Scientist: The target is a helix-turn-helix transcriptional regulator from Pseudomonadota.

Target sequence: MRMLGGKWKGSILWHLKDGPVRFNDLARQLGGVSKKMVDQRLKEMEEQGLIVREVLSTRPIAVAYSITEMGHSALGVLEQLKAWTDAYGL

Starting minibinder: HKEREKRIKRLMKAAKKFAKKLLKAAKKYKGREGRNVLLKLRNAFKQAAKSEKGIKKAAKLFIRVWNF

Structure prediction before any mutation:
């Protein structure tokens, strides 16, 4: 299965929870994946309304991503599910 | 012992609530791949509400979906 459906999306949301993050910083923090794949996931998440892309400057071009209210809600549910899984103790 | 049984009962009760939330999210989700993942999770959490075997399977599935 190409990228577990929510795997990278959950990780991306978590890294955006405290404020905007620039693309290169986000890609570095995720690790283990190409920038091309990170970019593809971010485009999907923007279409889904979970994040927004902000152009910080145009000379030089600087782009950051921010979590939306819908993204915060999705992250909250995912965190509850993680706590549930941890409580079972796998 | 009795603490384990209480924990399992709480997990089963919570799993039922999660299954309902996941179904509602899946109905509103506009991506076929994402909707399918949400429905798979929902079905797993329905089984988790019924048995400890279901809890184990749902937890394993969620770990594969969730990644930090």
């Amino acid at each position: 299965m190409r990228m577990l459906g929510g795997k990278w999306k959950g990780s991306i949301l978590w890294h955006l929870k405290d404020g905007p993050v620039r693309f290169n910083d986000l890609a570095r923090q995720l690790g283990g994946v190409s920038k091309k794949m990170v970019d593809q996931r971010l485009k999907e998440m923007e279409e889904q309304g979970l994040i927004v892309r902000e152009v910080l400057s145009t000379r030089p071009i600087a782009v950051a991503y921010s979590i939306t209210e819908m993204g915060h809600s999705a992250l909250g549910v995912l965190e509850q599910l993680k706590a549930w899984t941890d409580a079972y103790g796998l | 012992h009795k603490e384990r049984e209480k924990r399992i009962k709480r997990l089963m009760k919570a799993a039922k609530k999660f299954a309902k939330k996941l179904l509602k999210a899946a109905k509103k989700y506009k991506g076929r791949e994402g909707r399918n993942v949400l429905l798979k999770l929902r079905n797993a959490f329905k089984q988790a509400a019924k048995s400890e075997k279901g809890i184990k399977k749902a937890a394993k599935l969620f770990i594969r979906v969730w990644n930090f």

Colleague: All structures and binding effects discussed here are predicted by computation, not measured.

Scientist: The first variant changes the binder's I to V at position 8, in helix 1, where isoleucine rests against target Y88. What happens?

Colleague: Predicted affinity is about the same, so the starting design stays. The binder sits in a different pose, with valine against target W84. Both side chains are branched and hydrophobic, and one aromatic partner may simply stand in for another.

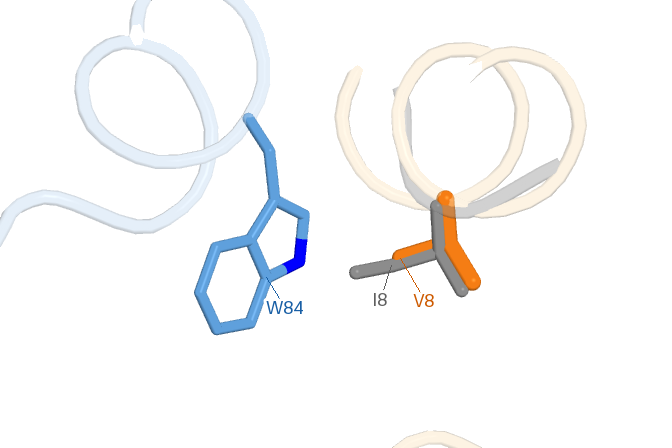
I to V at position 8 near target W84, with the old binder laid onto the new pose, the old side chain gray, the new one orange and target residues blue. Each close-up shows one of several predicted models, with close polar atoms joined by dashes; the text follows the consensus of the predictions, so the two can differ.

Scientist: What about F to Q at position 68? That phenylalanine, in the binder's terminal loop, has no stable contact with the target.

Colleague: The predicted effect is positive, and this becomes the best design so far. Q68 forms a backbone-to-backbone hydrogen bond with target G5. Since that bond does not use the side chain, the benefit may be indirect, with a polar residue letting the tail settle more easily.

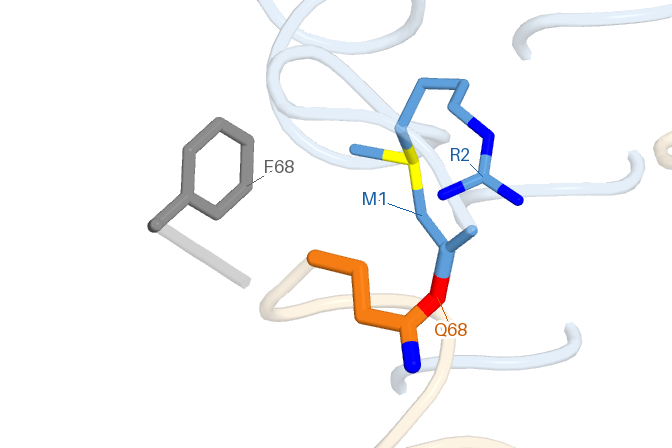
F to Q at position 68 with target M1 and R2, the old binder laid onto the new pose.

Scientist: Keeping Q68, take A to W at position 59, in helix 3. The alanine touches target L90.

Colleague: Predicted affinity falls sharply, and alanine stays. The binder cannot be placed with confidence, so its new contacts are unknown. Tryptophan is probably too large for the space a methyl group occupies.

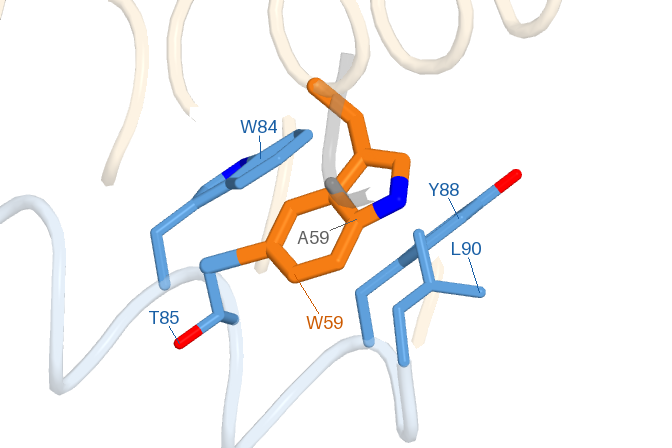
A to W at position 59 with target W84, T85, Y88 and L90.

Scientist: In helix 1, binder F18 lies against target Q80, L81 and W84. How does F to V at position 18 fare?

Colleague: It is expected to reduce affinity and is not kept. Valine reaches only target L81. Binder L22 picks up target V77, but binder I8 and E52 lose their hold on target Y88. Valine seems too short to span this patch, and its branching next to the backbone is less suited to a helix.

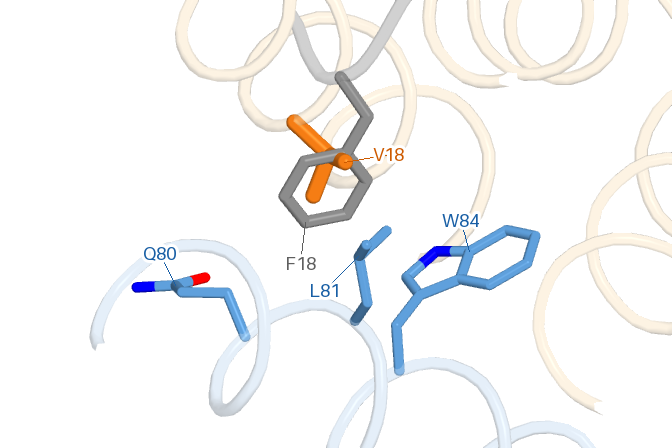
F to V at position 18 with target Q80, L81 and W84.

Scientist: And A to I at position 58, where the helix 3 alanine sits against target W84?

Colleague: That variant is far inferior by the score, so A58 remains. No reliable pose emerges. A plausible reading is that the helix passes so close to the target's ring that isoleucine cannot fit.

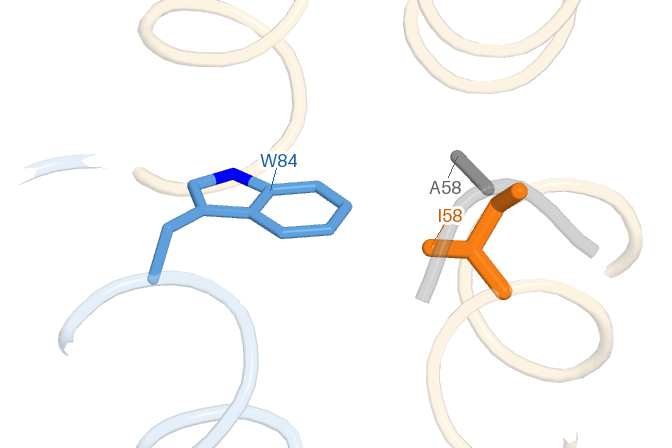
A to I at position 58 beside target W84, the variant laid onto the earlier design's pose.

Scientist: Binder I55, also in helix 3, contacts target W84 and Y88. What does I to L at position 55 do?

Colleague: It is expected to hurt badly and is dropped. The binder's placement becomes uncertain, leaving no contacts to explain why. Leucine matches isoleucine in size but branches farther out, which suggests that shape matters here.

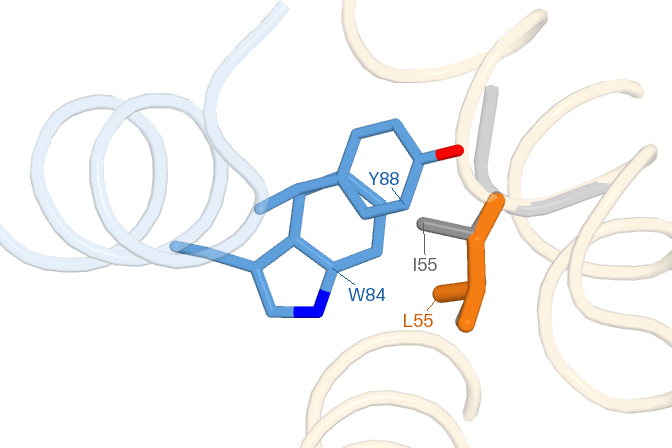
I to L at position 55 with target W84 and Y88, the variant laid onto the earlier design's pose.

Scientist: Consider E to D at position 52. This helix 3 glutamate leans on target Y88 and hydrogen-bonds to it.

Colleague: The predicted effect is strongly negative, so glutamate stays. There is no trustworthy pose to inspect. Aspartate keeps the charge but is a carbon shorter and a poorer helix former, so it might miss the tyrosine or unsettle the helix.

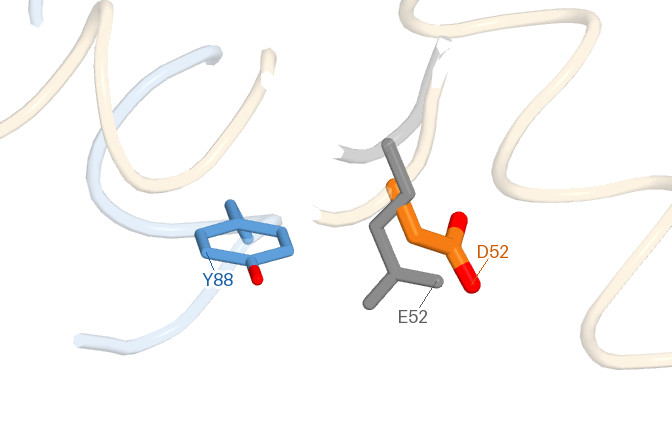
E to D at position 52 beside target Y88, the variant laid onto the earlier design's pose.

Scientist: Near the end of helix 3, binder W66 touches target G6, K7 and K82, with a backbone hydrogen bond to K7. What comes of W to A at position 66?

Colleague: Predicted affinity hardly moves, and the best design so far keeps tryptophan. Alanine only grazes target G5, and binder F62 loses target T85. Those losses do not explain the neutral result, but the large ring appears dispensable in this design.

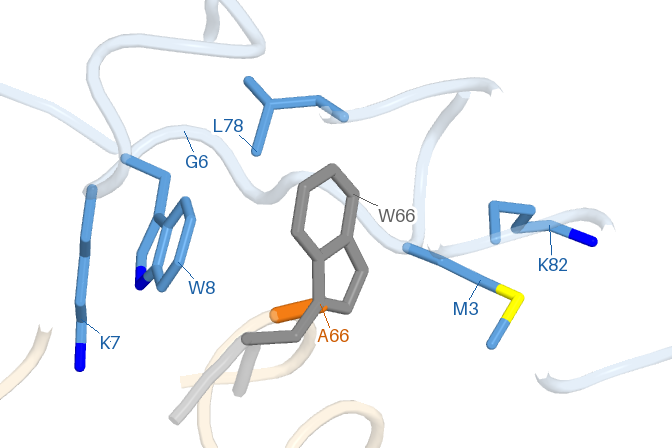
W to A at position 66 with target M3, G6, K7, W8, L78 and K82.

Scientist: How about I to R at position 55, replacing the isoleucine against target W84 and Y88?

Colleague: Predicted affinity falls steeply, and the mutation is set aside. The complex has no dependable arrangement. Arginine presumably brings too much length, along with a charge that is costly to bury beside these rings.

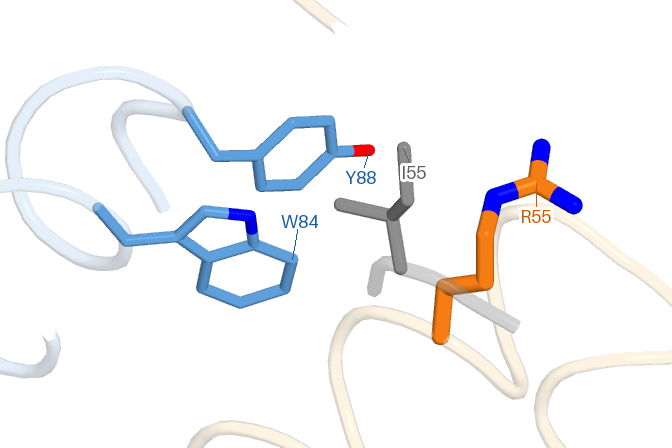
I to R at position 55 with target W84 and Y88, the variant laid onto the earlier design's pose.

Scientist: Its helix 3 neighbor, binder K56, rests on target Y88. What follows from K to H at position 56?

Colleague: The predicted effect is neutral, so lysine remains. Histidine touches target Y88 and L90, while binder E52 loses both its packing and its hydrogen bond with that tyrosine. The gain and loss may cancel.

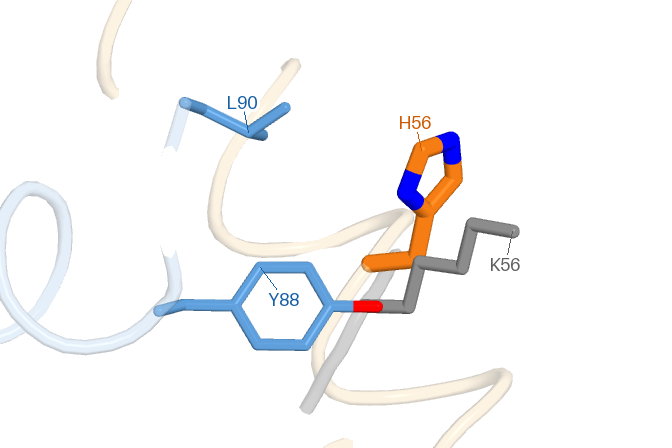
K to H at position 56 with target Y88 and L90.

Scientist: Now take W to E at position 66, where tryptophan meets target G6, K7 and K82.

Colleague: This is expected to hurt and is not carried forward. Despite the nearby target lysines, no convincing pose is predicted. Since alanine is tolerated in the same design, the likely trouble is the added carboxylate more than the missing ring.

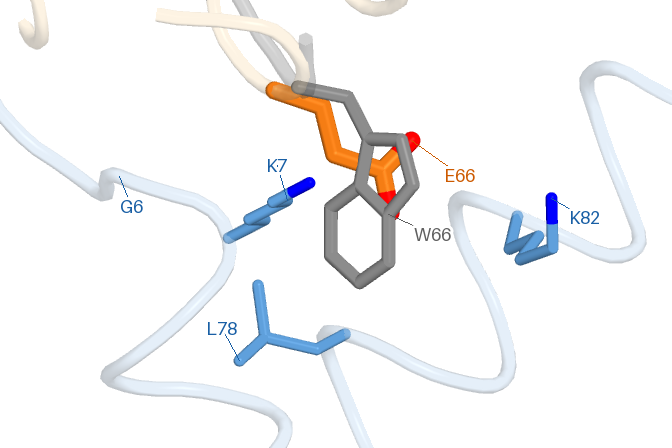
W to E at position 66 with target G6, K7, L78 and K82.

Scientist: What of I to Y at position 55? It puts an aromatic ring where isoleucine contacts target W84 and Y88.

Colleague: It is expected to reduce affinity greatly, and isoleucine stays. The pose is again unresolved. Together with leucine and arginine, tyrosine suggests a space that suits isoleucine's compact shape.

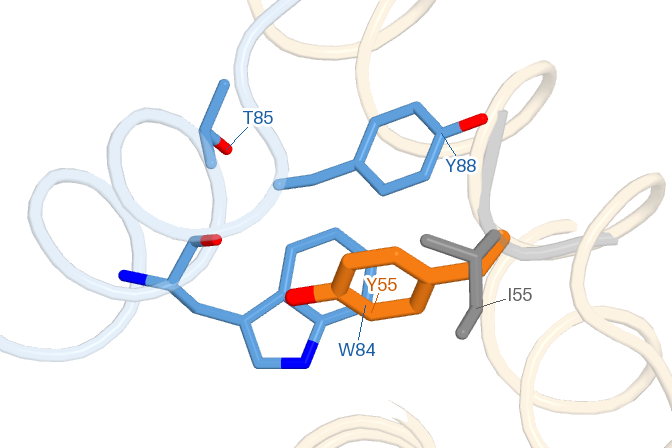
I to Y at position 55 with target W84, T85 and Y88, the variant laid onto the earlier design's pose.

Scientist: In helix 1, binder A25 makes no consistent contact with the target. What happens with A to L at position 25?

Colleague: Predicted affinity rises sharply, and L25 joins Q68 in the best design so far. Leucine reaches target M70 and A74. Nearby, binder K21 gains target V77, and binder L22 gains target V77 and L81. The longer side chain probably covers a hydrophobic patch beyond alanine's reach, seating more of helix 1 against the target.

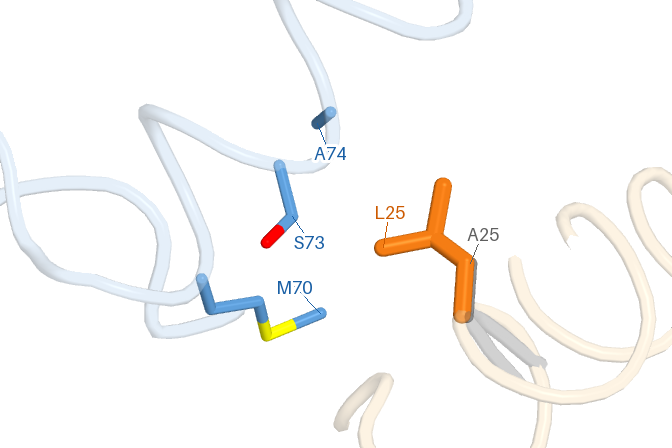
A to L at position 25 with target M70, S73 and A74, the old binder laid onto the new pose.

Scientist: On that design, what about A to V at position 48? The alanine, in helix 2, lies against target W84.

Colleague: The predicted effect is negative and large, so alanine is retained. Valine scarcely brushes target W84, binder A15 loses that ring, and binder R7 and I8 lose their contacts with target Y88. Binder V37 gains target M3 and L4, and binder V65 also reaches that leucine, without making up the loss. The added bulk seems to lever the binder away from the aromatic patch.

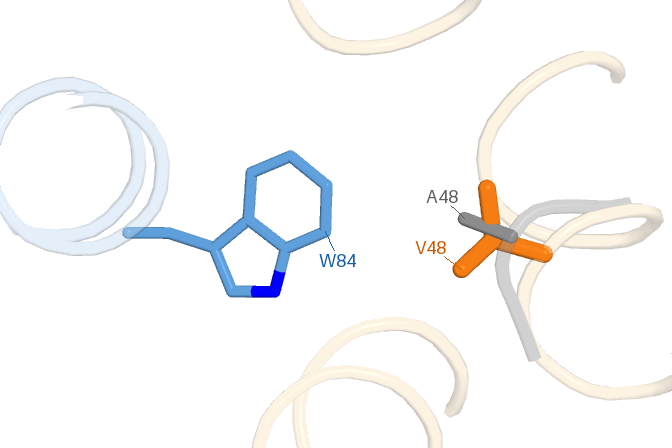
A to V at position 48 beside target W84.

Scientist: Binder Y29, in the loop after helix 1, hydrogen-bonds to target Q48 and lies against target Q48, L50 and M70. How does Y to R at position 29 compare?

Colleague: It is inferior by the score, and tyrosine stays. Arginine preserves the interactions with target Q48, but gives up target L50 and M70 and comes close to target K9. Lost hydrophobic contact and repulsion between positive charges could both contribute.

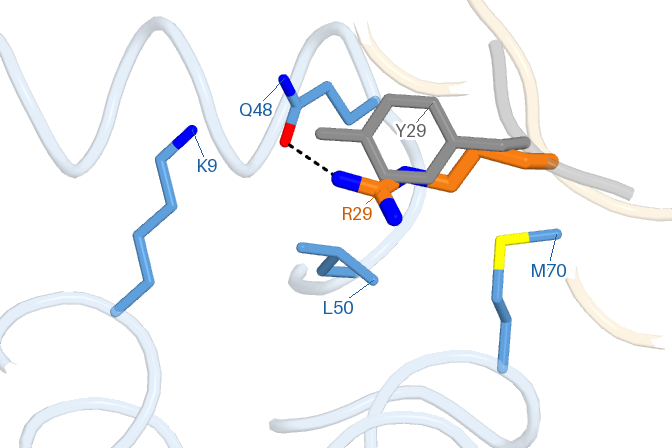
Y to R at position 29 with target K9, Q48, L50 and M70.

Scientist: With L25 now in the binder, what does I to L at position 55 do? Isoleucine still touches target W84 and Y88.

Colleague: Predicted affinity falls, though less severely than before, and I55 is kept. Leucine contacts both rings, and binder A59 now does too. However, binder A15 and A48 lose target W84, and binder E52 loses its hydrogen bond to target Y88. Accommodating the different branching apparently disturbs the surrounding fit.

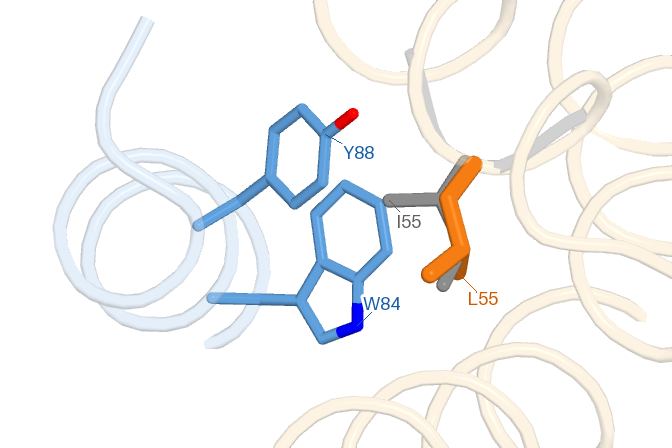
I to L at position 55 with target W84 and Y88.

Scientist: And W to G at position 66? Here tryptophan touches target G6, K7, L78 and K82, and its backbone hydrogen-bonds to those of G6 and K7.

Colleague: That is expected to hurt severely, so W66 remains. Glycine only skims target R2 and G6. Binder V65 loses its backbone bond to target G6, binder F62 loses target T85, and binder A58 loses target W84. Given alanine's neutral result, glycine's flexibility may be fraying the helix, although the two mutations are made in different designs.

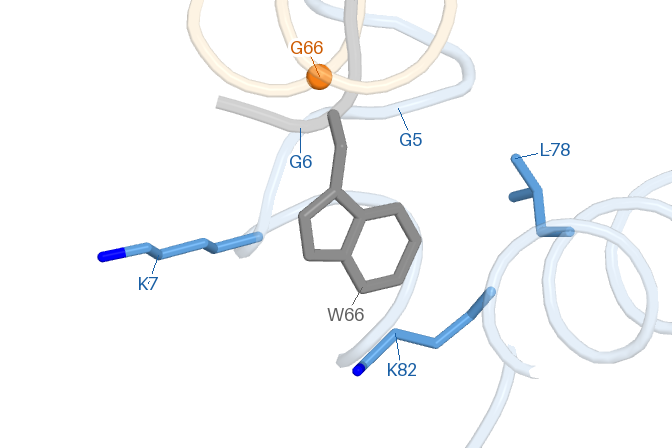
W to G at position 66 with target G5, G6, K7, L78 and K82.

Scientist: What about F to L at position 18, where the helix 1 phenylalanine meets target Q80, L81 and W84?

Colleague: It is expected to enhance affinity, and L18 enters the best design so far. Leucine keeps the same target partners. Binder K28 gains target M70, while binder K21 leaves target V77. Unlike valine, leucine can span this patch, and it may fit more comfortably than a rigid ring, though the contacts alone do not settle that.

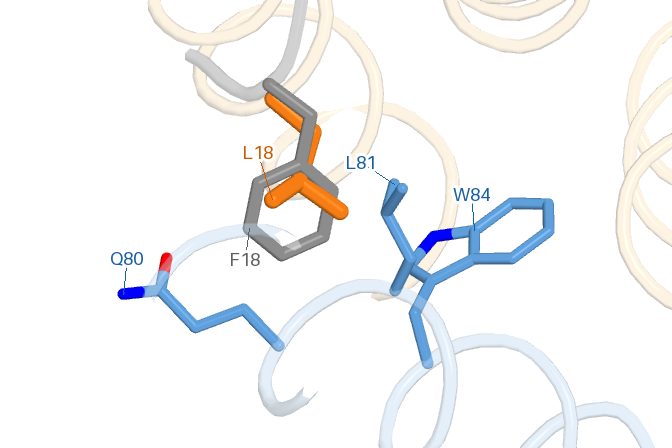
F to L at position 18 with target Q80, L81 and W84.

Scientist: Which design is best overall?

Colleague: The one combining F to L at position 18, A to L at position 25 and F to Q at position 68. By the score it is far superior to the start, and its interface is predicted with confidence.

Final sequence: HKEREKRIKRLMKAAKKLAKKLLKLAKKYKGREGRNVLLKLRNAFKQAAKSEKGIKKAAKLFIRVWNQ

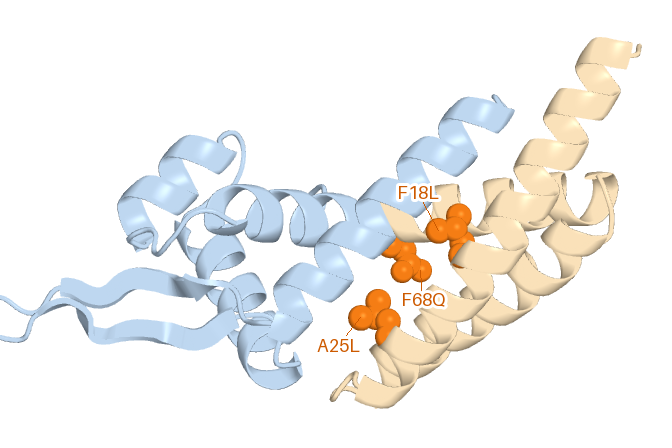
The whole final complex, with the target pale blue, the binder pale orange and the side chains that differ from the start as orange spheres.

Scientist: So what does this target want from a binder?

Colleague: The predictions favor a close hydrophobic fit around target W84 and Y88. Binder I8, L11, A15, F45, A48, I55 and A58 surround that patch, with A59, F62 and I63 alongside. Isoleucine is preferred at position 55, and small alanines at positions 48, 58 and 59.

Along helix 1, they favor leucine at position 18, against target Q80, L81 and W84, and at position 25, which in the final design covers target M70, S73, A74 and V77. Binder Y29 combines hydrophobic contact with a hydrogen bond to target Q48. At the binder's tail, V65, W66 and Q68 form backbone bonds with target G5 through K7, and glutamine is preferred to phenylalanine at position 68.

The predictions argue against extra bulk at binder positions 48, 58 and 59, a different shape at 55, valine at 18, aspartate at 52, arginine at 29, and glutamate or glycine at 66. They favor a larger hydrophobic side chain where it can reach uncovered target surface, and small ones where the helices already sit close.